Reshaping a nanobody against a Fels-1 prophage protein-like target

The target is a Fels-1 Prophage Protein-like sequence from Betaproteobacteria: MSKTLLITMLLTSTSLFASGLDYKPGAICDKKAGFCADMQGVSVALTKEYLGAKAEQKLMDRINKVGAADFDPTWFTMSGGLTCKTKEKTCWSSRYGDKVDAKATKTLFGS

The starting binder is a nanobody of 113 residues: DVQLQASGGGSVQAGGSLRLSCVASQNIVSKYDMGWYRQVPGSQRERVALIAGDRIEYAGSVEGRFTISRDNAKNSIYLQMNNLKPEDSAVYYCRAADYLTYWGQGTQVTVSS

This is the structural model for those sequences.
């Protein structure tokens, strides 16, 4: 009598969203921070398109909770500290503006 | 529906002092990066002072003269401005930020020689 042992191998994939920015043509998305941005800044429309309707709703809820009239879409930080100011057409690798991030700057602003 | 309110601006002679206050209507001051920025007409807003966690930074032009502080119990930040100079004249704004940026209404500071 042979016993067939079925070993189910559970593959758990852990996504480390803190380090993963998704670079798209003319846009950067951050699933952990919950938004996408383009050359004009934080984009609700691109957030819906690339991250989905639930992400769009969470983004709008967050903005409305603090104050939509006070919100500035042109200055944002993403996971890992990437910080962009669209009025300066520049991104930096930290929220303190220490070092220009050439990849992000080129992605959003073409330079 | 302003969530951040800056106050304490006014006119002062060079060498004088002013204290700015920024009050948040939400309990965010302890959790968010908080800062003071200033703007003259035709220019972008420039950072004056930043408090983020335990980190405090100043623009070089104000270091040693200005002091940022935070009172979490009052949901407020302050800017003590000493030895004011005519080039400090601007509209001052407070900023609150997590991943996103929020601005308070500005308060005018005018320093006459």
């Amino acid at each position: 009598m042979s016993k067939t042992l079925l070993i189910t191998m559970l593959l758990t994939s852990t996504s480390l969203f803190a380090s993963g920015l998704d670079y798209k043509p003319g846009a950067i998305c951050d699933k952990k921070a919950g938004f996408c941005a383009d050359m004009q800044g934080v984009s609700v429309a691109l957030t819906k398109e690339y991250l989905g309707a639930k992400a769009e709703q969470k983004l709008m809820d967050r903005i409305n909770k603090v104050g939509a009239a006070d919100f500035d879409p042109t200055w944002f930080t993403m996971s890992g500290g990437l910080t962009c100011k669209t009025k300066e057409k520049t991104c930096w690798s930290s929220r303190y503006g220490d070092k220009v991030d050439a990849k992000a700057t080129k992605t959003l602003f073409g330079s | 529906d302003v969530q951040l309110q800056a106050s304490g601006g006014g006119s002062v002679q060079a060498g004088g002092s002013l204290r700015l206050s920024c009050v948040a209507s939400q309990n965010i001051v302890s959790k968010y990066d908080m800062g003071w920025y200033r703007q003259v007409p035709g220019s972008q807003r420039e950072r004056v002072a930043l408090i983020a966690g335990d980190r405090i930074e100043y623009a070089g032009s104000v270091e040693g003269r200005f002091t940022i502080s935070r009172d979490n119990a009052k949901n407020s930040i302050y800017l003590q401005m000493n030895n004011l100079k005519p080039e400090d004249s601007a509209v001052y704004y407070c900023r609150a930020a997590d991943y996103l940026t929020y601005w308070g209404q500005g308060t005018q500071v005018t320093v006459s020689s």

The site on the target combines a helical region, including R62, I63, V66 and D70, with strand residues F35, W75 and T77 and loop residues such as V42, F71, D72, R95 and Y96. The nanobody lays its CDR3 loop across this surface, with further contacts from CDR1, CDR2 and the framework. Numbering runs sequentially along each chain, not by an antibody scheme, and both chains happen to have an R95.

All structures and outcomes here are computed, and none comes from an experiment. Each step makes one replacement in the template, the best binder so far, and only an improvement is carried forward.

Relative to the starting template, would R95S in the binder's CDR3 be expected to raise or lower binding? Lower it, most likely. The long arginine rests against target W75, while serine finds no lasting partner. Binder Q3 also loses its hold on target V66, G67 and D70, and new contacts from binder L50 and E57 apparently fail to compensate.

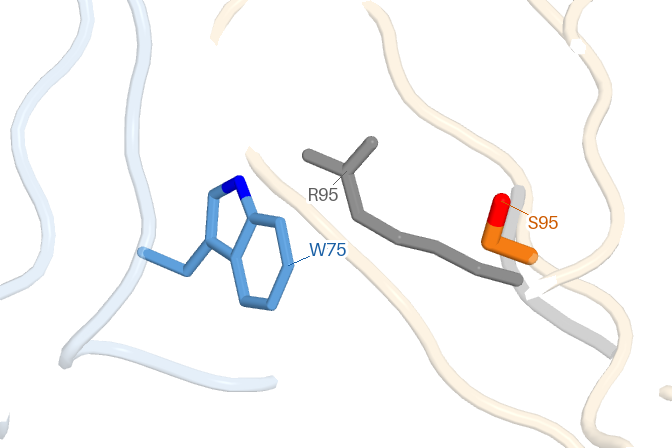
Binder R95S is shown beside target W75, with the old side chain gray, the new one orange and the target blue. Dashes in these pictures mark polar contacts in a single prediction; some don't hold up in repeat predictions, and the text doesn't count them.

Is Y99E, also in CDR3, favourable or unfavourable for binding? It is predicted to be favourable. Tyrosine lies against target A33, F35, T77 and M78. Glutamate gives up A33 and M78, keeps the other contacts, including a backbone hydrogen bond with T77, and adds a salt bridge to target R62. Neighbouring binder D98 now pairs with R62 too, so charge pairing plausibly outweighs the lost ring. Y99E joins the template.

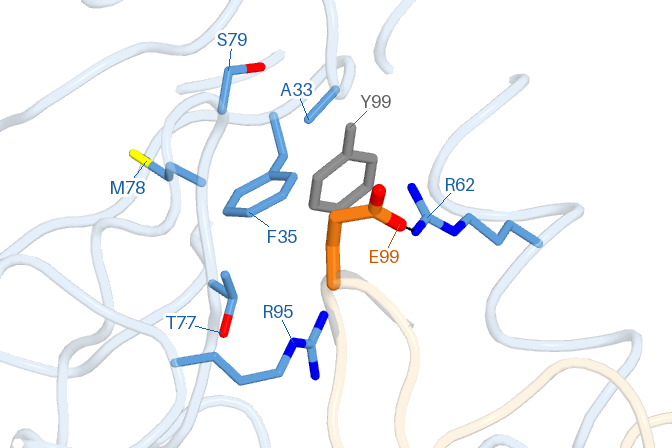
Binder Y99E is shown among target A33, F35, R62, T77 and M78.

True or false: does L100V make the nanobody a weaker binder? True, it is predicted to become far weaker. Leucine reaches into a largely hydrophobic pocket formed by target F35, V42, R62, I63 and F71. Valine, a carbon shorter, touches only F71. Being nonpolar seems insufficient when the side chain cannot fill the space.

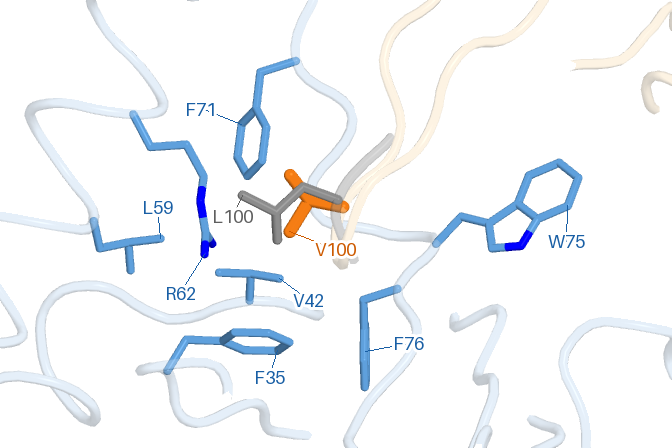
Binder L100V is shown with target residues including F35, V42, R62 and F71.

How does the D98Y variant fare against the target compared with the template? It fares worse in the prediction. Tyrosine keeps this CDR3 position's backbone hydrogen bond to target R95 but, being uncharged, loses the salt bridge to target R62. That loss probably matters, although binder L4 and Y102 also lose contact with target D70.

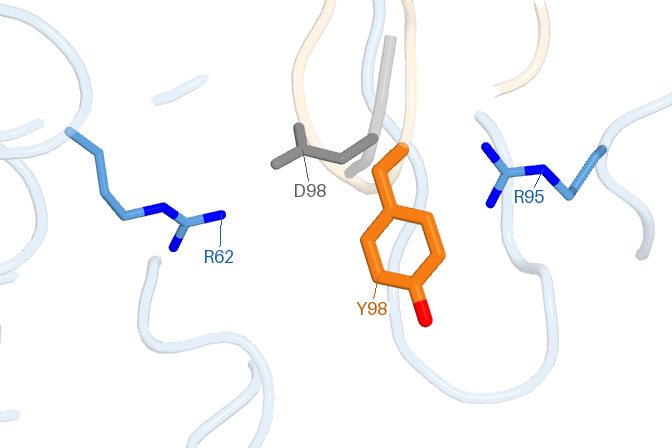
Binder D98Y is shown with target R62 and R95.

Suppose we swap in Y32V, in CDR1. Would that be an upgrade for binding? No, a predicted downgrade. Tyrosine only grazes target V66, and the smaller valine makes no consistent contact. So faint an interaction hardly explains the result; perhaps the ring also supports the binder's own loops.

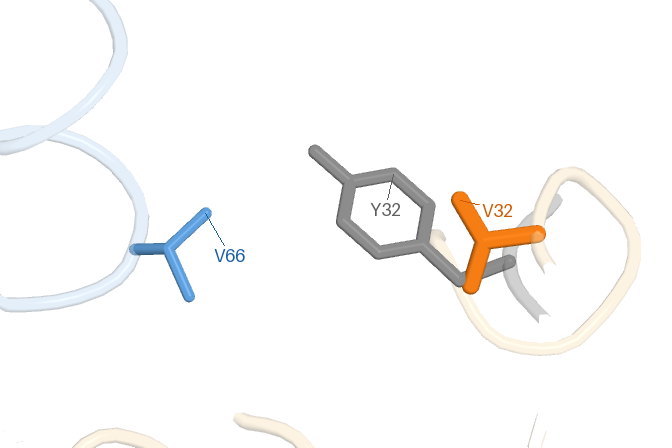
Binder Y32V is shown near target V66.

Does binding get worse or better with L100D? Far worse, according to the prediction. Where leucine nestles among target F35, V42, I63 and F71, the aspartate variant cannot be placed reliably on the target at all. Its contacts are therefore unknown, but burying a short, charged side chain among nonpolar ones would probably be costly.

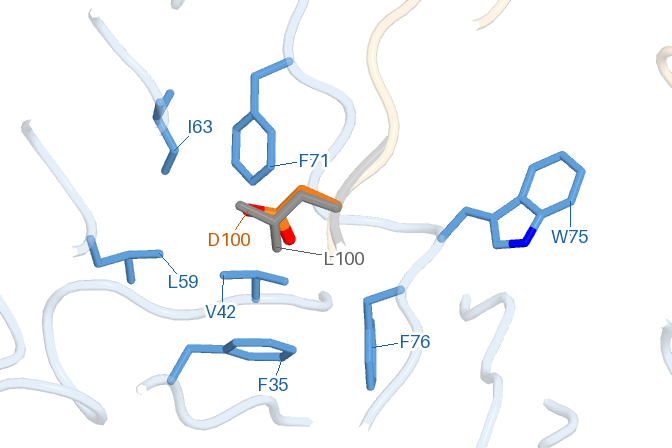
Binder L100D is overlaid on the template's pose, among target F35, V42, L59, I63 and F71.

Would Y32Q be expected to raise or lower binding relative to the template? Lower it, most likely. The light touch on target V66 disappears, and binder D33 stops resting against target R95. With both a small nonpolar residue and a longer polar one falling short, the aromatic ring may contribute something the contacts do not reveal.

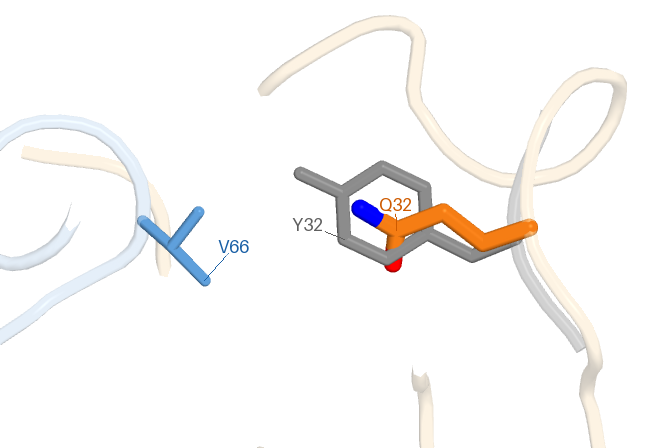
Binder Y32Q is shown near target V66.

Should we count Y102A, at the end of CDR3, as favourable or unfavourable? Strongly unfavourable for predicted binding. Tyrosine spreads over target I63, V66, D70 and F71, whereas alanine reaches only V66. Backbone hydrogen bonds from binder L4 to target D70 and binder D98 to target R95 also vanish, suggesting that the ring helps seat the surrounding interface.

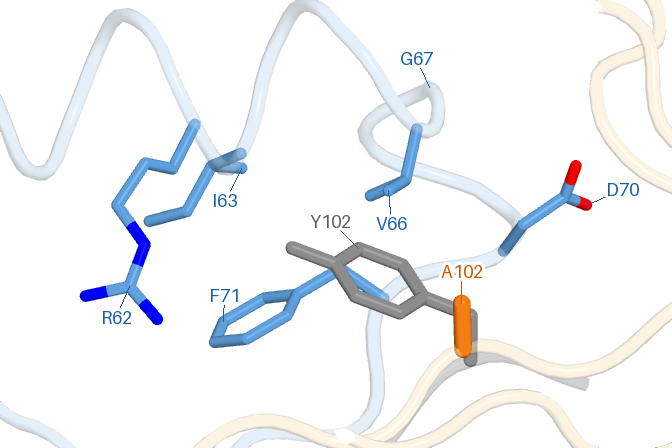
Binder Y102A is shown with target residues including I63, V66, D70 and F71.

Is it true or false that L100I weakens the binder? True, and by a large predicted margin. Isoleucine has the same atoms as leucine but branches closer to the backbone, and of the target pocket it retains only F71. Valine shares that early branch and behaves alike, which points to shape as a requirement alongside hydrophobicity.

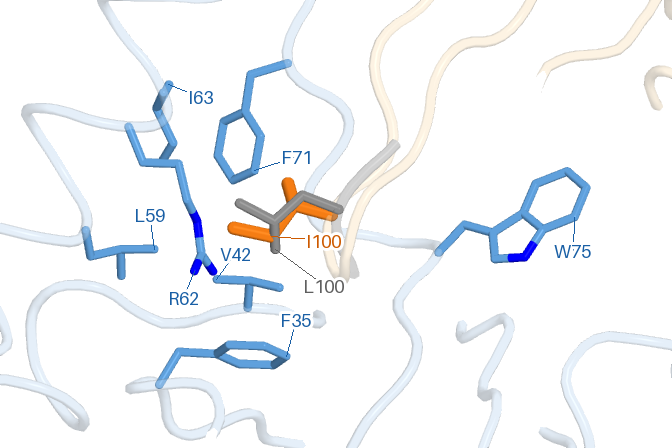
Binder L100I is shown among target F35, V42, R62, I63 and F71.

How does D98A compare with the template? It is predicted to fare worse. The backbone hydrogen bond to target R95 survives, but the salt bridge to target R62 goes, as does binder L100's contact with that arginine. Since small alanine and large tyrosine both suffer, the missing charge is a likelier cause than size.

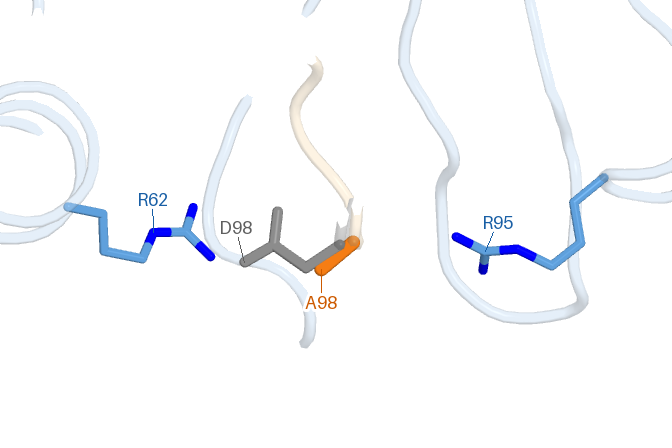
Binder D98A is shown with target R62 and R95.

Suppose the replacement is L100R. Is that an upgrade? No, it is modelled as a severe downgrade. Leucine's fit against target F35, V42, R62, I63 and F71 gives way to a complex too uncertain to read contacts from. Arginine would bring a bulky positive group into a greasy pocket beside target R62, a plausible mismatch in both size and charge.

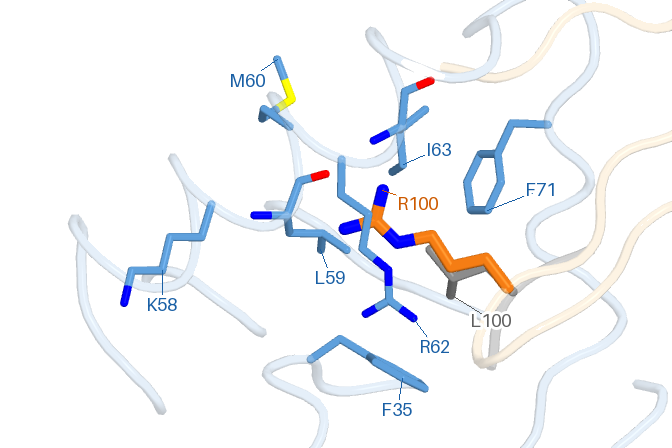
Binder L100R is overlaid on the template's pose, among target F35, L59, R62, I63 and F71.

Can you tell whether binding gets worse or better with D33E, in CDR1? Neither is expected. Aspartate leans on target R95 and forms a salt bridge with it. The longer glutamate keeps the bridge and trades the close packing for a hydrogen bond to target Y96. The exchange looks even, and the template keeps D33.

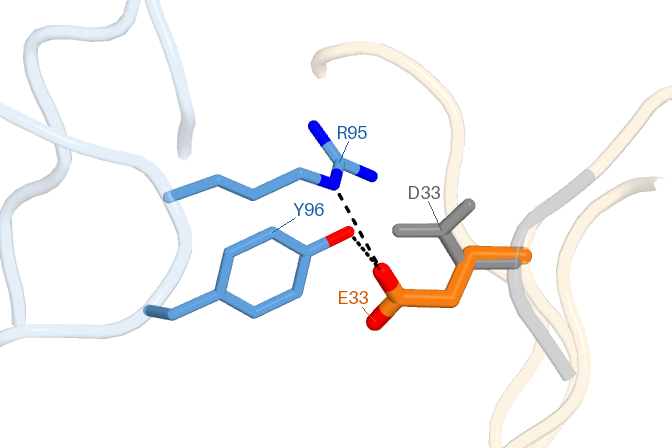
Binder D33E is shown beside target R95 and Y96.

Would you expect D98I to raise or lower binding? The prediction is that it falls sharply. Again the backbone bond to target R95 stays and the salt bridge to target R62 is lost, while binder L4 and Y102 let go of target D70. D98Y shares these losses, so they do not explain the steeper drop; isoleucine's branching may strain the loop.

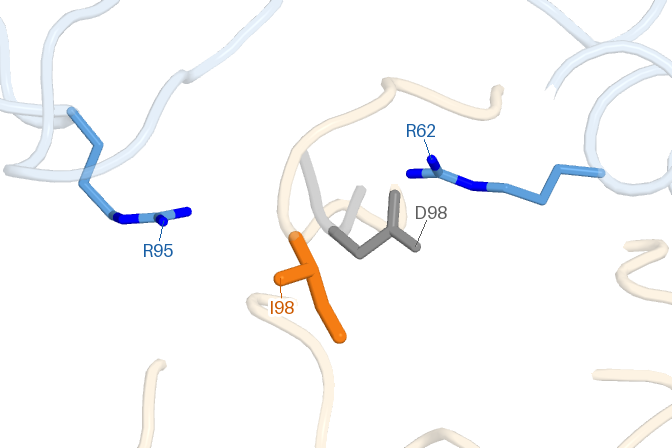
Binder D98I is shown with target R62 and R95.

Is T101W, in CDR3, favourable or unfavourable? Very unfavourable, as computed. Threonine sits against target D72 and W75 and hydrogen bonds to the backbone of W75. Tryptophan keeps the backbone pairing with D72 and the packing on W75, and adds target F76, T77 and T83. Yet it loses the hydrogen bond to W75 and the packing on D72, and binder R95 comes off W75. A wider reach apparently cannot replace threonine's compact fit.

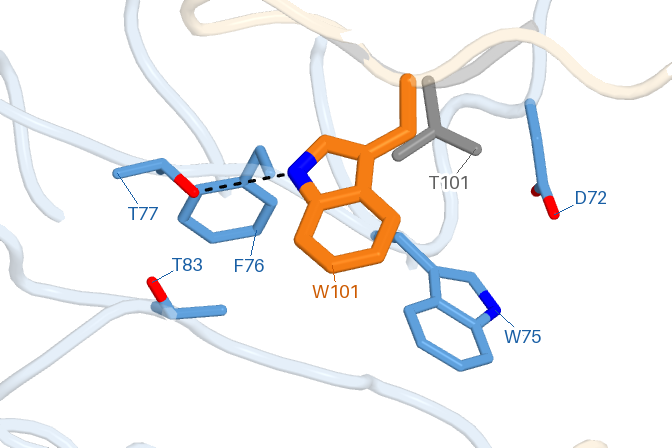
Binder T101W is shown among target D72, W75, F76, T77 and T83.

True or false: is the D98Q variant a weaker binder? True, it is predicted to be weaker. Glutamine merely brushes target T77, with neither aspartate's salt bridge to target R62 nor its backbone bond to target R95. A polar but neutral amide seems no substitute for the negative charge.

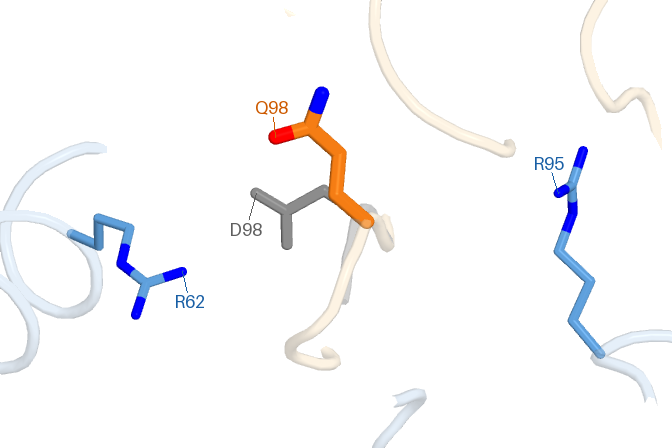
Binder D98Q is shown with target R62 and R95.

How does D33R fare next to the template? About equally, in the prediction. Arginine still lies against target R95, but the salt bridge becomes a meeting of like charges. Meanwhile binder R55 gains a hydrogen bond to target Y96, and binder L50 loses contact with that ring. The original bridge may be worth little, or the rearrangement may offset its loss. D33 stays.

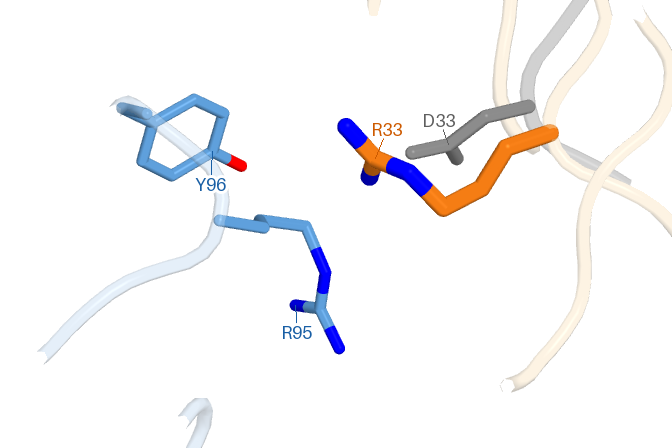
Binder D33R is shown beside target R95 and Y96.

Suppose we introduce S30N, in CDR1. Would that be an upgrade? Yes, a predicted upgrade. Neither serine nor asparagine holds a contact with the target, so any effect is presumably indirect. Nearby, binder D33 gains packing and a hydrogen bond with target Y96, though the positively charged R95 residues of the two chains also draw close. A small shift of the loop may be responsible, but the contacts do not settle it. S30N joins the template.

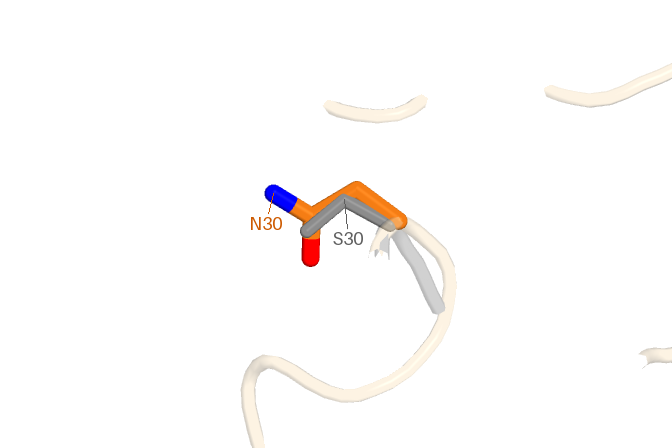
Binder S30N is shown with no target residue close enough to be drawn.

The best design carries Y99E and S30N, and it is predicted to bind far better than the starting nanobody, with a confidently modelled interface.

Its sequence is: DVQLQASGGGSVQAGGSLRLSCVASQNIVNKYDMGWYRQVPGSQRERVALIAGDRIEYAGSVEGRFTISRDNAKNSIYLQMNNLKPEDSAVYYCRAADELTYWGQGTQVTVSS

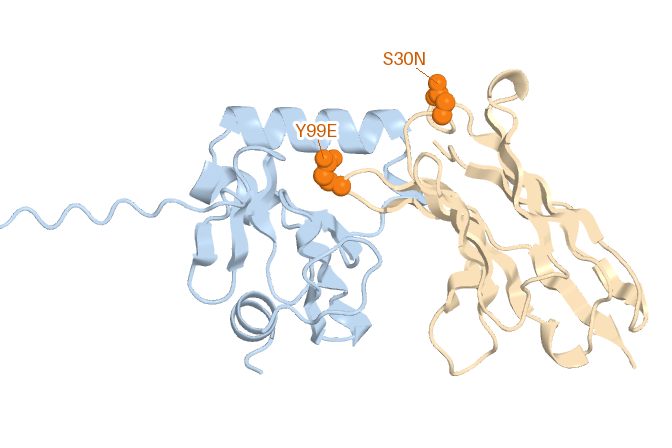
The whole final complex is shown with the target pale blue, the binder pale orange, and the side chains from S30N and Y99E as orange spheres.

What, then, does this target want from a binder? The predictions favour a closely fitted CDR3 above all. Binder position 100 calls for leucine, filling the pocket of target F35, V42, R62, I63 and F71. Position 101 suits a small hydrogen-bonding threonine against target D72 and W75, and position 102 a broad tyrosine ring over target I63, V66, D70 and F71. Just before this core, acidic D98 and E99 pair with target R62.

Around the core, the predictions favour keeping binder R95 against target W75, along with tyrosine at 32 and asparagine at 30, whose benefits are less readily explained. Position 33 is more forgiving, accepting glutamate or arginine with little change. The things to avoid are charge or early branching at 100, a bulky ring at 101, trimming 102 to alanine, and removing the negative charge at 98.